User: The target is glycine cleavage system protein H from Nitrososphaerota: MEVVWKMAAVSALVGKLFTSKASHGMWVRFEQGDDVSEILARVGLLKEAAESVGTIEFVRVLPKGRLVTRGHPFGSVEHGMRVMLLRSPVSGWIVEVNERLRGRPELINEDPYGEGWIAVLRPINYEEDARYFGEVAK

The starting nanobody, numbered sequentially like the target, is: QVQLVEYGGGSVQAGGYLRLSCVASGSTFSIAWTGWYRQAPGKERELVASIFYDGYTDYADSVKGRFTISRDNAKNTVYLQMNSLKPEDTAVYYCAALTWENFIYPYWGQGTQVTVSS

Folding the sequences together gives this model.
Amino acid sequence: MEVVWKMAAVSALVGKLFTSKASHGMWVRFEQGDDVSEILARVGLLKEAAESVGTIEFVRVLPKGRLVTRGHPFGSVEHGMRVMLLRSPVSGWIVEVNERLRGRPELINEDPYGEGWIAVLRPINYEEDARYFGEVAK
Amino acid sequence: QVQLVEYGGGSVQAGGYLRLSCVASGSTFSIAWTGWYRQAPGKERELVASIFYDGYTDYADSVKGRFTISRDNAKNTVYLQMNSLKPEDTAVYYCAALTWENFIYPYWGQGTQVTVSS
Repeated sequence: MEVVWKMAAVSALVGKLFTSKASHGMWVRFEQGDDVSEILARVGLLKEAAESVGTIEFVRVLPKGRLVTRGHPFGSVEHGMRVMLLRSPVSGWIVEVNERLRGRPELINEDPYGEGWIAVLRPINYEEDARYFGEVAK
Repeated sequence: QVQLVEYGGGSVQAGGYLRLSCVASGSTFSIAWTGWYRQAPGKERELVASIFYDGYTDYADSVKGRFTISRDNAKNTVYLQMNSLKPEDTAVYYCAALTWENFIYPYWGQGTQVTVSS
């Protein structure tokens, strides 16, 4: 019963873009994983947050497999003397990191909602995370 | 409201070691990230090591295995142990810190000179 309930709620989240009060400047987009019951959270910088840093020159992200707490830093971006910490919108495990950013960190500025994604996480408790969300236009 | 001061710079021969200290004062409980940067004459400043609030550390490839960053919360101090020093490690070393309240503009120390001679 609870599993079926969660699957229906997950289905309603997939494809929507959110911001989070726990994570200034970040967006999160939910995606269905390999299993119908698995939800993944893709995260990146909002366009205006990336602009406030400048053209991103370096990106650092905690390695795949790390557990991150909502609102806590999981990486950083840099431009000149400016360093912005990337705070996670969700509590979860990092399951993917965008490897293209090593050679092309400016993708975050050029295509922040597409190729400029930063990481994918597997949330531990997306319902708790969602209490912090604000919705951005699809 | 964080102030950082670096200590421990100096001159050593190649193959030697130094330990740098970054002493924080002020609202030190709010520090979420500390990084050690270096800048050699005519070069861009580069991050060589960093430590996150949870103890995770990261290193530039050029210093991996030779440099170790660590933190002593009781002393509000972050260390950079530099072993097997090479002449190309010669630079001014700076510490930088970001807080939970201000994620974009690090507090910077004044820097300390490290010189490694052949």

Reply: Every structure and change in binding described here is predicted by computation, not measured.

User: The nanobody's CDR3 residue Trp100 rests against the target's His72 and Pro73. What does Trp100Tyr do?

Reply: Computed binding goes up, and this mutant becomes the running best. Tyr100 keeps both contacts, hydrogen-bonds to the target's His72, and meets its Arg87 through packing and a backbone hydrogen bond. The smaller ring with its hydroxyl probably suits this partly polar spot.

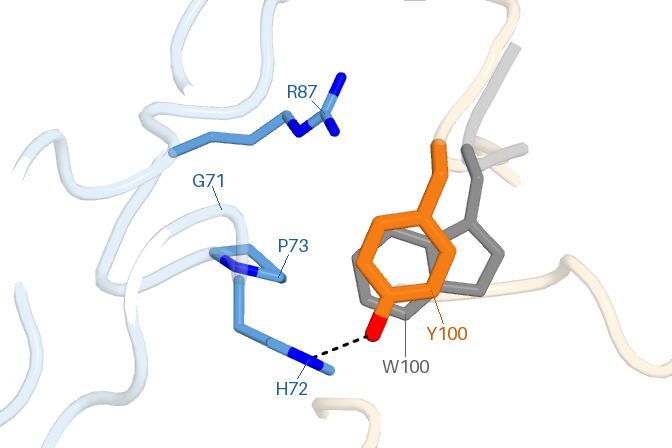
Trp100Tyr near the target's His72, Pro73 and Arg87, with the old side chain gray, the new one orange and target residues blue. These views use one predicted model apiece and draw its polar contacts as dashes; the text counts only contacts that most of the models share.

User: Next come Phe52Tyr and Asn102Pro. In CDR2, Phe52 lies against the target's Leu62, Pro73 and Gly75, while Asn102 in CDR3 has no lasting contact.

Reply: Predicted affinity rises sharply, and both substitutions are carried forward. Tyr52 retains the target's Leu62 and Pro73, and Pro102 meets its His24, which the nanobody's Phe103 leaves. The nanobody's Ile104 also reaches the target's helical Ser52 and Val53. Proline may stiffen CDR3 in a useful shape, but this mutant cannot separate the two effects.

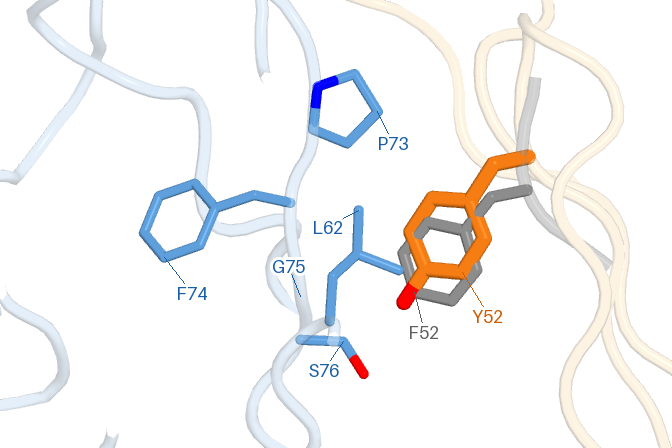
Phe52Tyr beside the target's Leu62, Pro73 and Gly75.

User: What about Ala32Met with Leu98Phe? Ala32 in CDR1 touches the target's Pro73, and Leu98 in CDR3 sits on its Val83 and Leu85.

Reply: The calculation strongly disfavors the pair. No reliable bound arrangement emerges, so there are no new contacts to read. Both side chains grow, and crowding at either site is plausible.

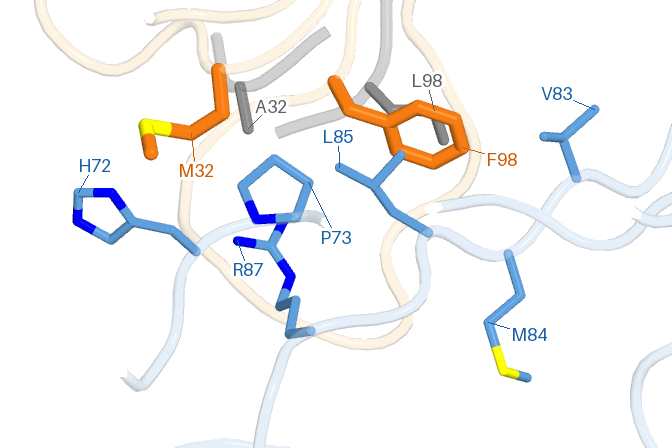
Ala32Met and Leu98Phe with the target's Pro73, Val83 and Leu85.

User: And Thr99Val with Pro106Glu, both in CDR3? Thr99 only grazes the target's Leu85, and Pro106 rests on its Val83.

Reply: Computed binding drops steeply, and the model cannot place the nanobody with confidence. A charged glutamate may be a poor neighbor for the target's nonpolar Val83, though Val99 could contribute too.

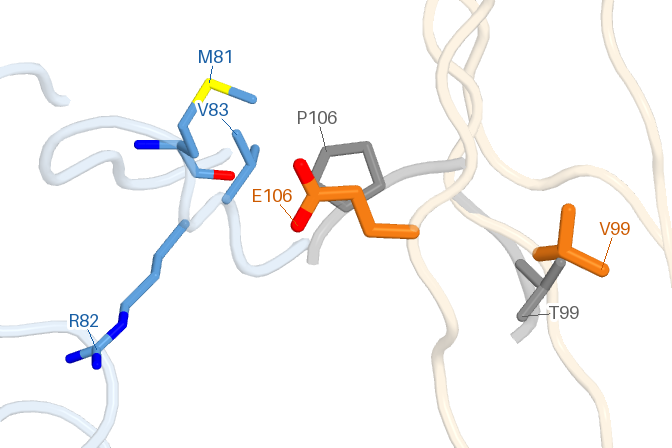
Thr99Val and Pro106Glu, overlaid on the earlier design's pose, near the target's Met81, Arg82 and Val83.

User: Suppose that same proline against the target's Val83 changes alone, as Pro106Leu?

Reply: Predicted affinity falls a long way, again without a trustworthy pose. Leucine is nonpolar, so that property is not enough. The position may have room only for a compact side chain.

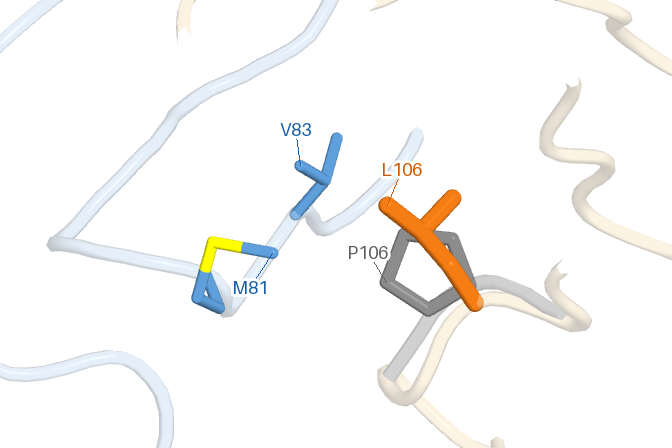
Pro106Leu beside the target's Met81 and Val83.

User: Tyr100 now touches the target's His72, Pro73 and Arg87. What happens with the reversal, Tyr100Trp?

Reply: Computed binding goes down, so tyrosine stays. Trp100 keeps the backbone hydrogen bond to the target's Arg87 but loses the packing there and the hydrogen bond to its His72. The nanobody's Tyr53 bonds to that histidine instead, apparently without making up the difference.

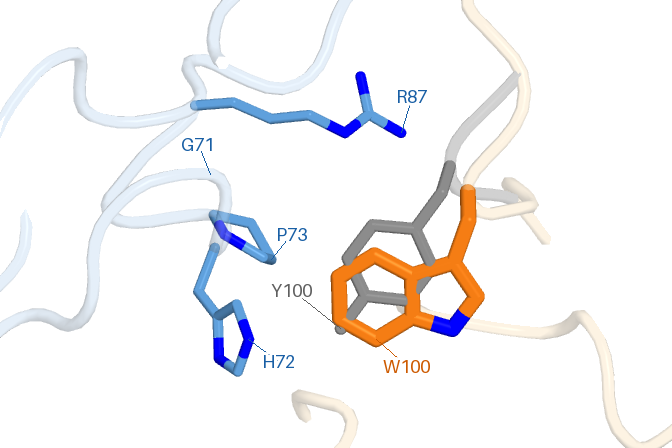
Tyr100Trp among the target's His72, Pro73 and Arg87.

User: What if Tyr100Trp comes with Tyr105Arg? Tyr105, in CDR3, leans on the target's Met81.

Reply: This mutant is heavily disfavored by the calculation, more than Tyr100Trp alone. Trp100 makes the same contacts as before, while Arg105 lands close to the target's Arg82. Repulsion between the two positive charges likely adds to the cost.

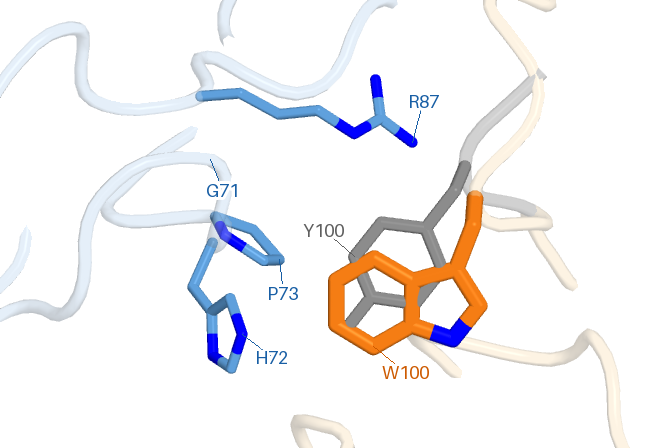
The Tyr100Trp site of this mutant, with the target's His72, Pro73 and Arg87.

User: And Tyr100Trp with Pro102Asn, replacing the proline that touches the target's His24?

Reply: Predicted affinity falls. Trp100 lacks the hydrogen bond to the target's His72, Asn102 finds no stable partner, and the nanobody's Ile104 leaves the target's helix. Only Tyr52 distinguishes this mutant from the start, and those helix contacts are present with Tyr100Trp alone, so proline probably shapes the loop. Its effect on computed binding is less clear, since Tyr100Trp already lowers that.

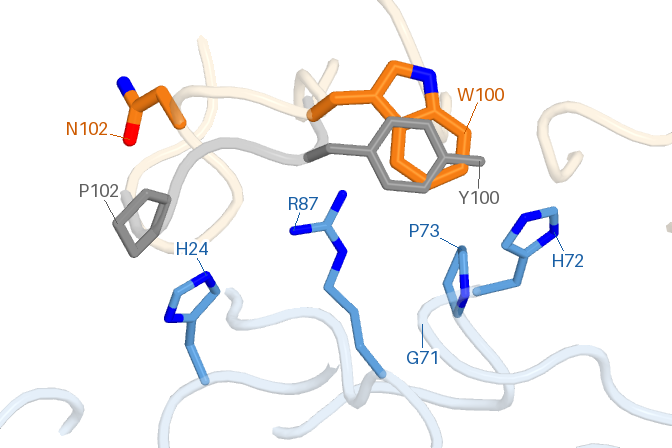
Tyr100Trp and Pro102Asn near the target's His24, His72, Pro73 and Arg87.

User: How about Tyr105Phe with Pro106Ala? The old residues contact the target's Met81 and Val83, respectively.

Reply: The calculation favors this mutant, making it the running best. Phe105 nestles against the target's Ser52, Val53, Arg82 and Met84, taking over the helix contacts from the nanobody's Ile104. Ala106 still touches the target's Val83 and adds a backbone-to-backbone hydrogen bond with it. Losing the hydroxyl may help the ring settle, and alanine has the backbone NH that proline lacks, but neither substitution is tested alone.

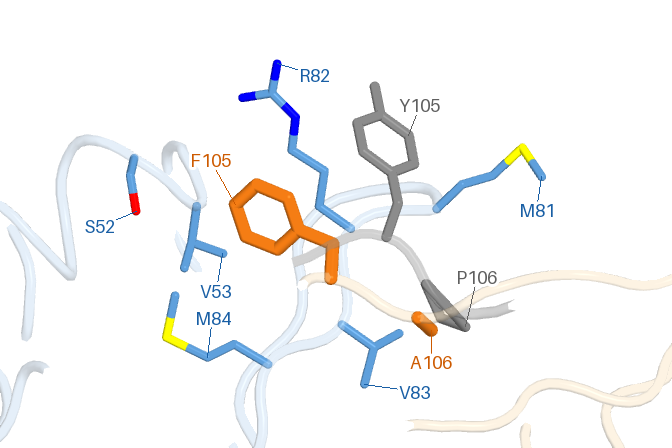
Tyr105Phe and Pro106Ala with the target's Ser52, Val53, Arg82, Val83 and Met84.

User: Leu98 now covers the target's Val83, Met84 and Leu85, and Pro102 still meets its His24. What do Leu98Phe and Pro102Leu do?

Reply: Computed binding goes down substantially, and no dependable complex is predicted. Extra bulk against the target's strand or a looser CDR3 could each be responsible.

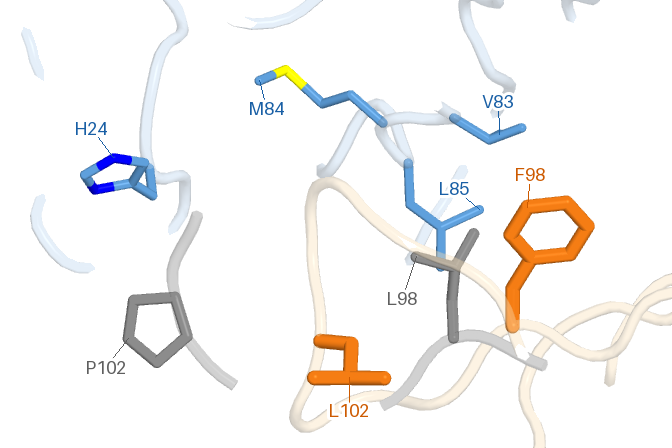
Leu98Phe and Pro102Leu near the target's His24, Val83, Met84 and Leu85.

User: The nanobody's Tyr52 lies on the target's Leu62 and Pro73. What about Tyr52Asp?

Reply: There is a large fall in predicted affinity. Asp52 holds no consistent contact with the target. A short, charged side chain presumably cannot cover this nonpolar patch as either phenylalanine or tyrosine does.

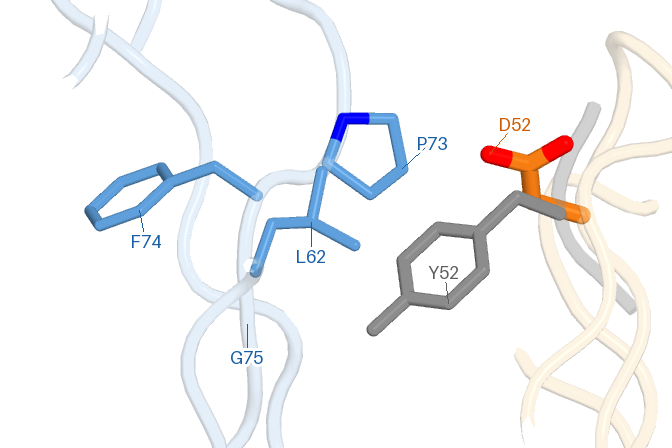
Tyr52Asp beside the target's Leu62 and Pro73.

User: And Leu98Arg, where leucine sits on the target's strand from Val83 to Leu85?

Reply: It is strongly disfavored by the calculation. Arg98 hydrogen-bonds to the backbone of the target's Val83 and touches its Leu85, but loses its Met84. The nanobody's Phe105 also comes off the target's helix. One hydrogen bond probably cannot pay for a charge on this greasy surface and the disturbed packing.

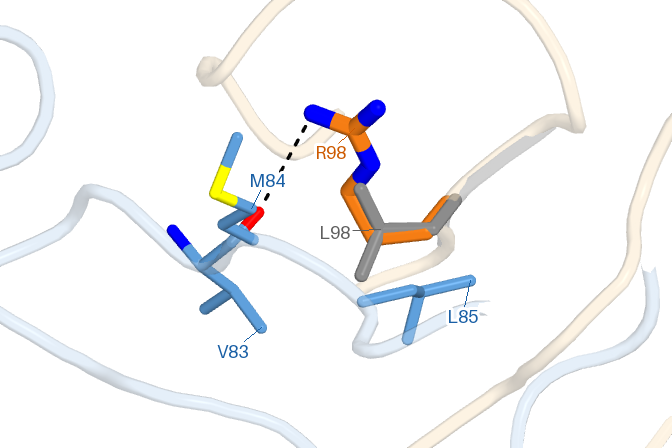
Leu98Arg against the target's Val83, Met84 and Leu85.

User: Next is Tyr53Gln with Leu98Glu. Tyr53, in CDR2, rests on the target's His72 and Pro73, and Leu98 on that same strand.

Reply: Computed binding goes far down. Glu98 forms a salt bridge with the target's Arg87 and a hydrogen bond to the backbone of its Leu85, but Gln53 has no firm contact and the nanobody shifts. Its Asp54 loses a salt bridge to the target's Arg66, and its Tyr100 loses the bond to the target's His72. The new polar contacts seem to come at the expense of the wider fit.

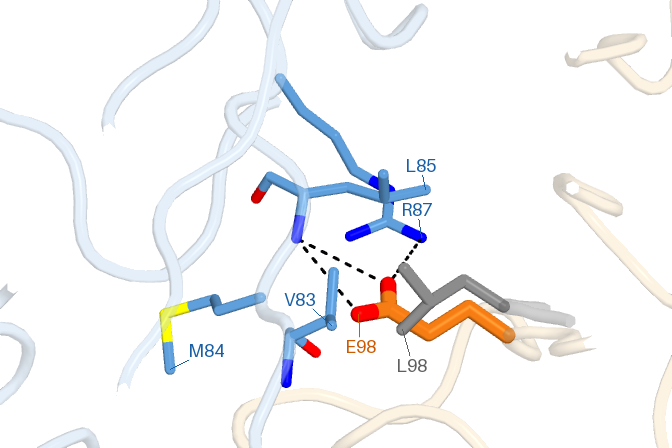
Leu98Glu with the target's Val83, Met84, Leu85 and Arg87.

User: What does Leu98Phe do by itself, on the target's Val83, Met84 and Leu85?

Reply: Predicted affinity falls markedly. Phe98 touches the same three residues, so the contacts do not explain the result. The rigid ring may fit less well than leucine, which could also be a factor in both earlier mutants containing it.

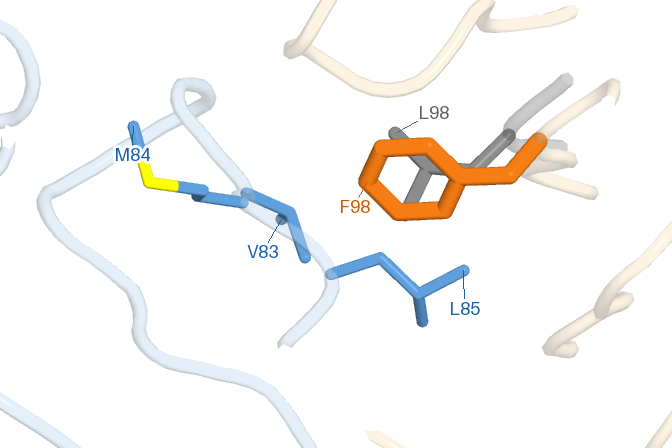
Leu98Phe beside the target's Val83, Met84 and Leu85.

User: Now take Tyr56Asn with Ile104Phe. Tyr56 in CDR2 spans the target's Leu62, Pro63 and Arg66, while Ile104 just brushes its Val83 and Met84.

Reply: The calculation disfavors this pair by a wide margin. Asn56 keeps the target's Leu62 and hydrogen-bonds to its Arg66 but loses its Pro63, and Phe104 makes little contact. The nanobody's Asp54 salt bridge and Phe105 helix contacts also disappear. Both CDR2 and CDR3 are disturbed, so either substitution could be responsible.

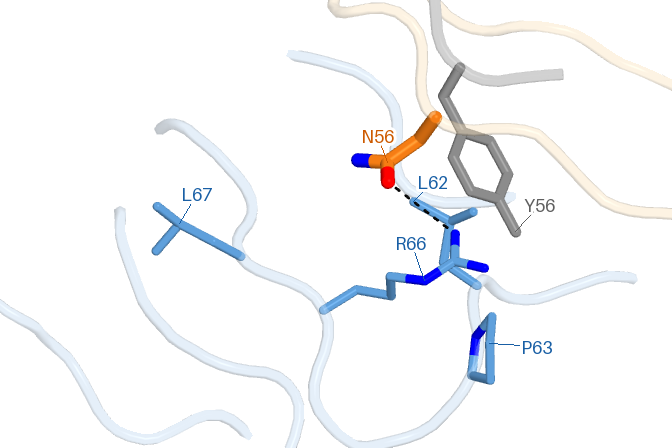
Tyr56Asn near the target's Leu62, Pro63 and Arg66.

User: What about Tyr53Asp with Ala106Leu? Tyr53 touches the target's His72 and Pro73, and Ala106 both touches and hydrogen-bonds to its Val83.

Reply: Computed binding declines sharply, with no credible pose. Leucine at 106 has the same effect on an earlier design, so crowding is a reasonable suspect, and losing the ring at 53 may add to it.

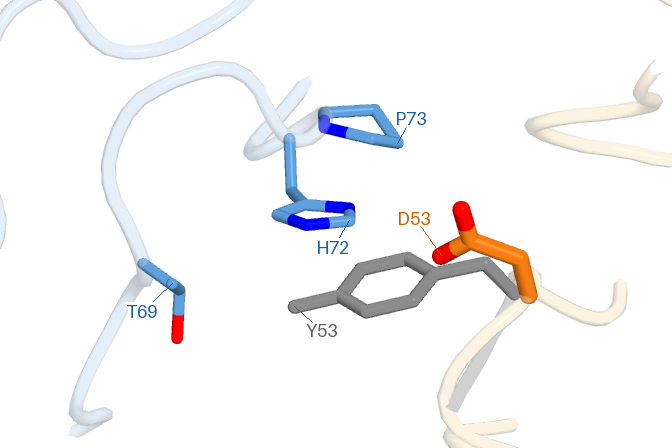
The Tyr53Asp site, overlaid on the earlier design's pose, with the target's Thr69, His72 and Pro73.

User: And Leu98Tyr with Phe103Ala? Leu98 sits on the target's strand, and Phe103 is back against its His24.

Reply: Predicted affinity drops a great deal. Tyr98 keeps the target's Val83 and Leu85 but not its Met84, and Ala103 makes no sustained contact. The nanobody's Pro102 and Phe105 also lose the target's His24 and helix, respectively. This fits a ring being awkward at 98, although removing the one at 103 may matter too.

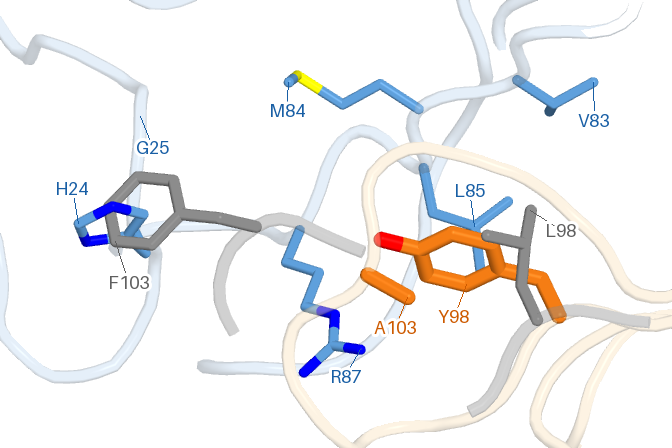
Leu98Tyr and Phe103Ala with the target's His24, Val83, Met84 and Leu85.

User: How do Pro102Asp and Phe105Asn fare? Pro102 meets the target's His24, and Phe105 its Ser52, Val53, Arg82 and Met84.

Reply: Together they are strongly disfavored by the calculation. Asp102 has no regular partner, Asn105 only skims the target's Arg82 and Val83, and the nanobody's Ala106 loses its hold on that valine. These small polar residues likely give up both packing and loop shape.

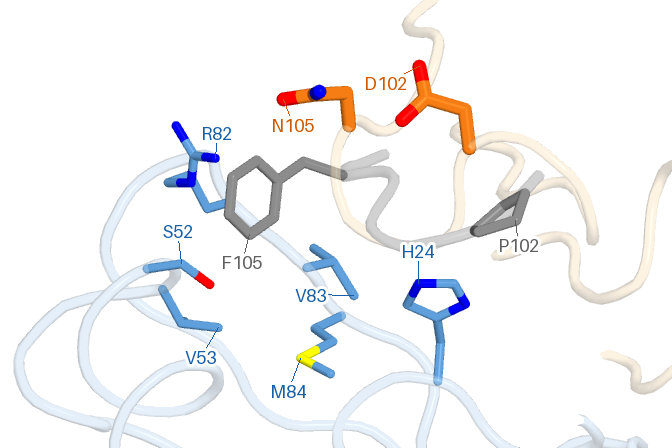
Pro102Asp and Phe105Asn near the target's His24, Ser52, Val53, Arg82 and Met84.

User: Which design is best overall?

Reply: It is the one carrying Phe52Tyr, Trp100Tyr, Asn102Pro, Tyr105Phe and Pro106Ala. Its predicted affinity is far above the start's, and its interface is modelled with confidence. Its sequence is: QVQLVEYGGGSVQAGGYLRLSCVASGSTFSIAWTGWYRQAPGKERELVASIYYDGYTDYADSVKGRFTISRDNAKNTVYLQMNSLKPEDTAVYYCAALTYEPFIFAYWGQGTQVTVSS

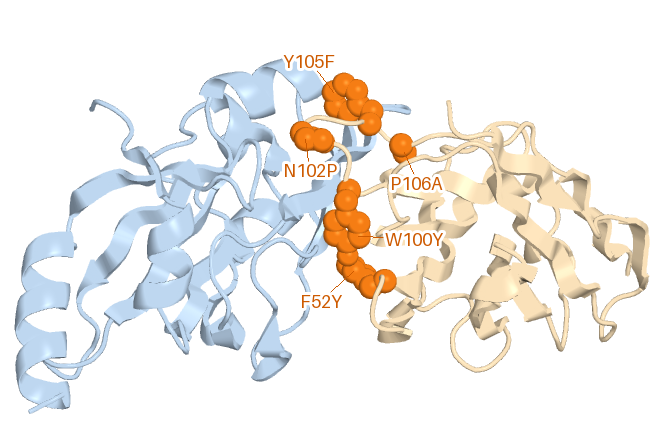
The final complex, with the target pale blue, the nanobody pale orange and side chains that differ from the start as orange spheres.

User: What does this target want from a binder?

Reply: The predictions favor close packing by CDR3 along the target's strand from Arg82 to Leu85. In the nanobody, that means leucine at 98, phenylalanine at 105 reaching the adjacent helix, and a compact residue at 106, where alanine allows a backbone hydrogen bond. Tyrosine is preferred to tryptophan at 100, where it bonds to the target's His72, and Pro102 and Phe103 cover the target's His24.

In CDR2, the favored design has aromatic rings at 52, 53 and 56 over the target's Leu62, Pro63, His72 and Pro73, with Asp54 paired to the target's Arg66. The evidence is firmest at 52, since 53 and 56 change only alongside other substitutions.

The calculation argues against rings or charges at the nanobody's position 98, long side chains at 106, aspartate at 52, and a positive charge at 105 beside the target's Arg82. On this surface, it does not favor trading nonpolar packing for a new hydrogen bond or salt bridge.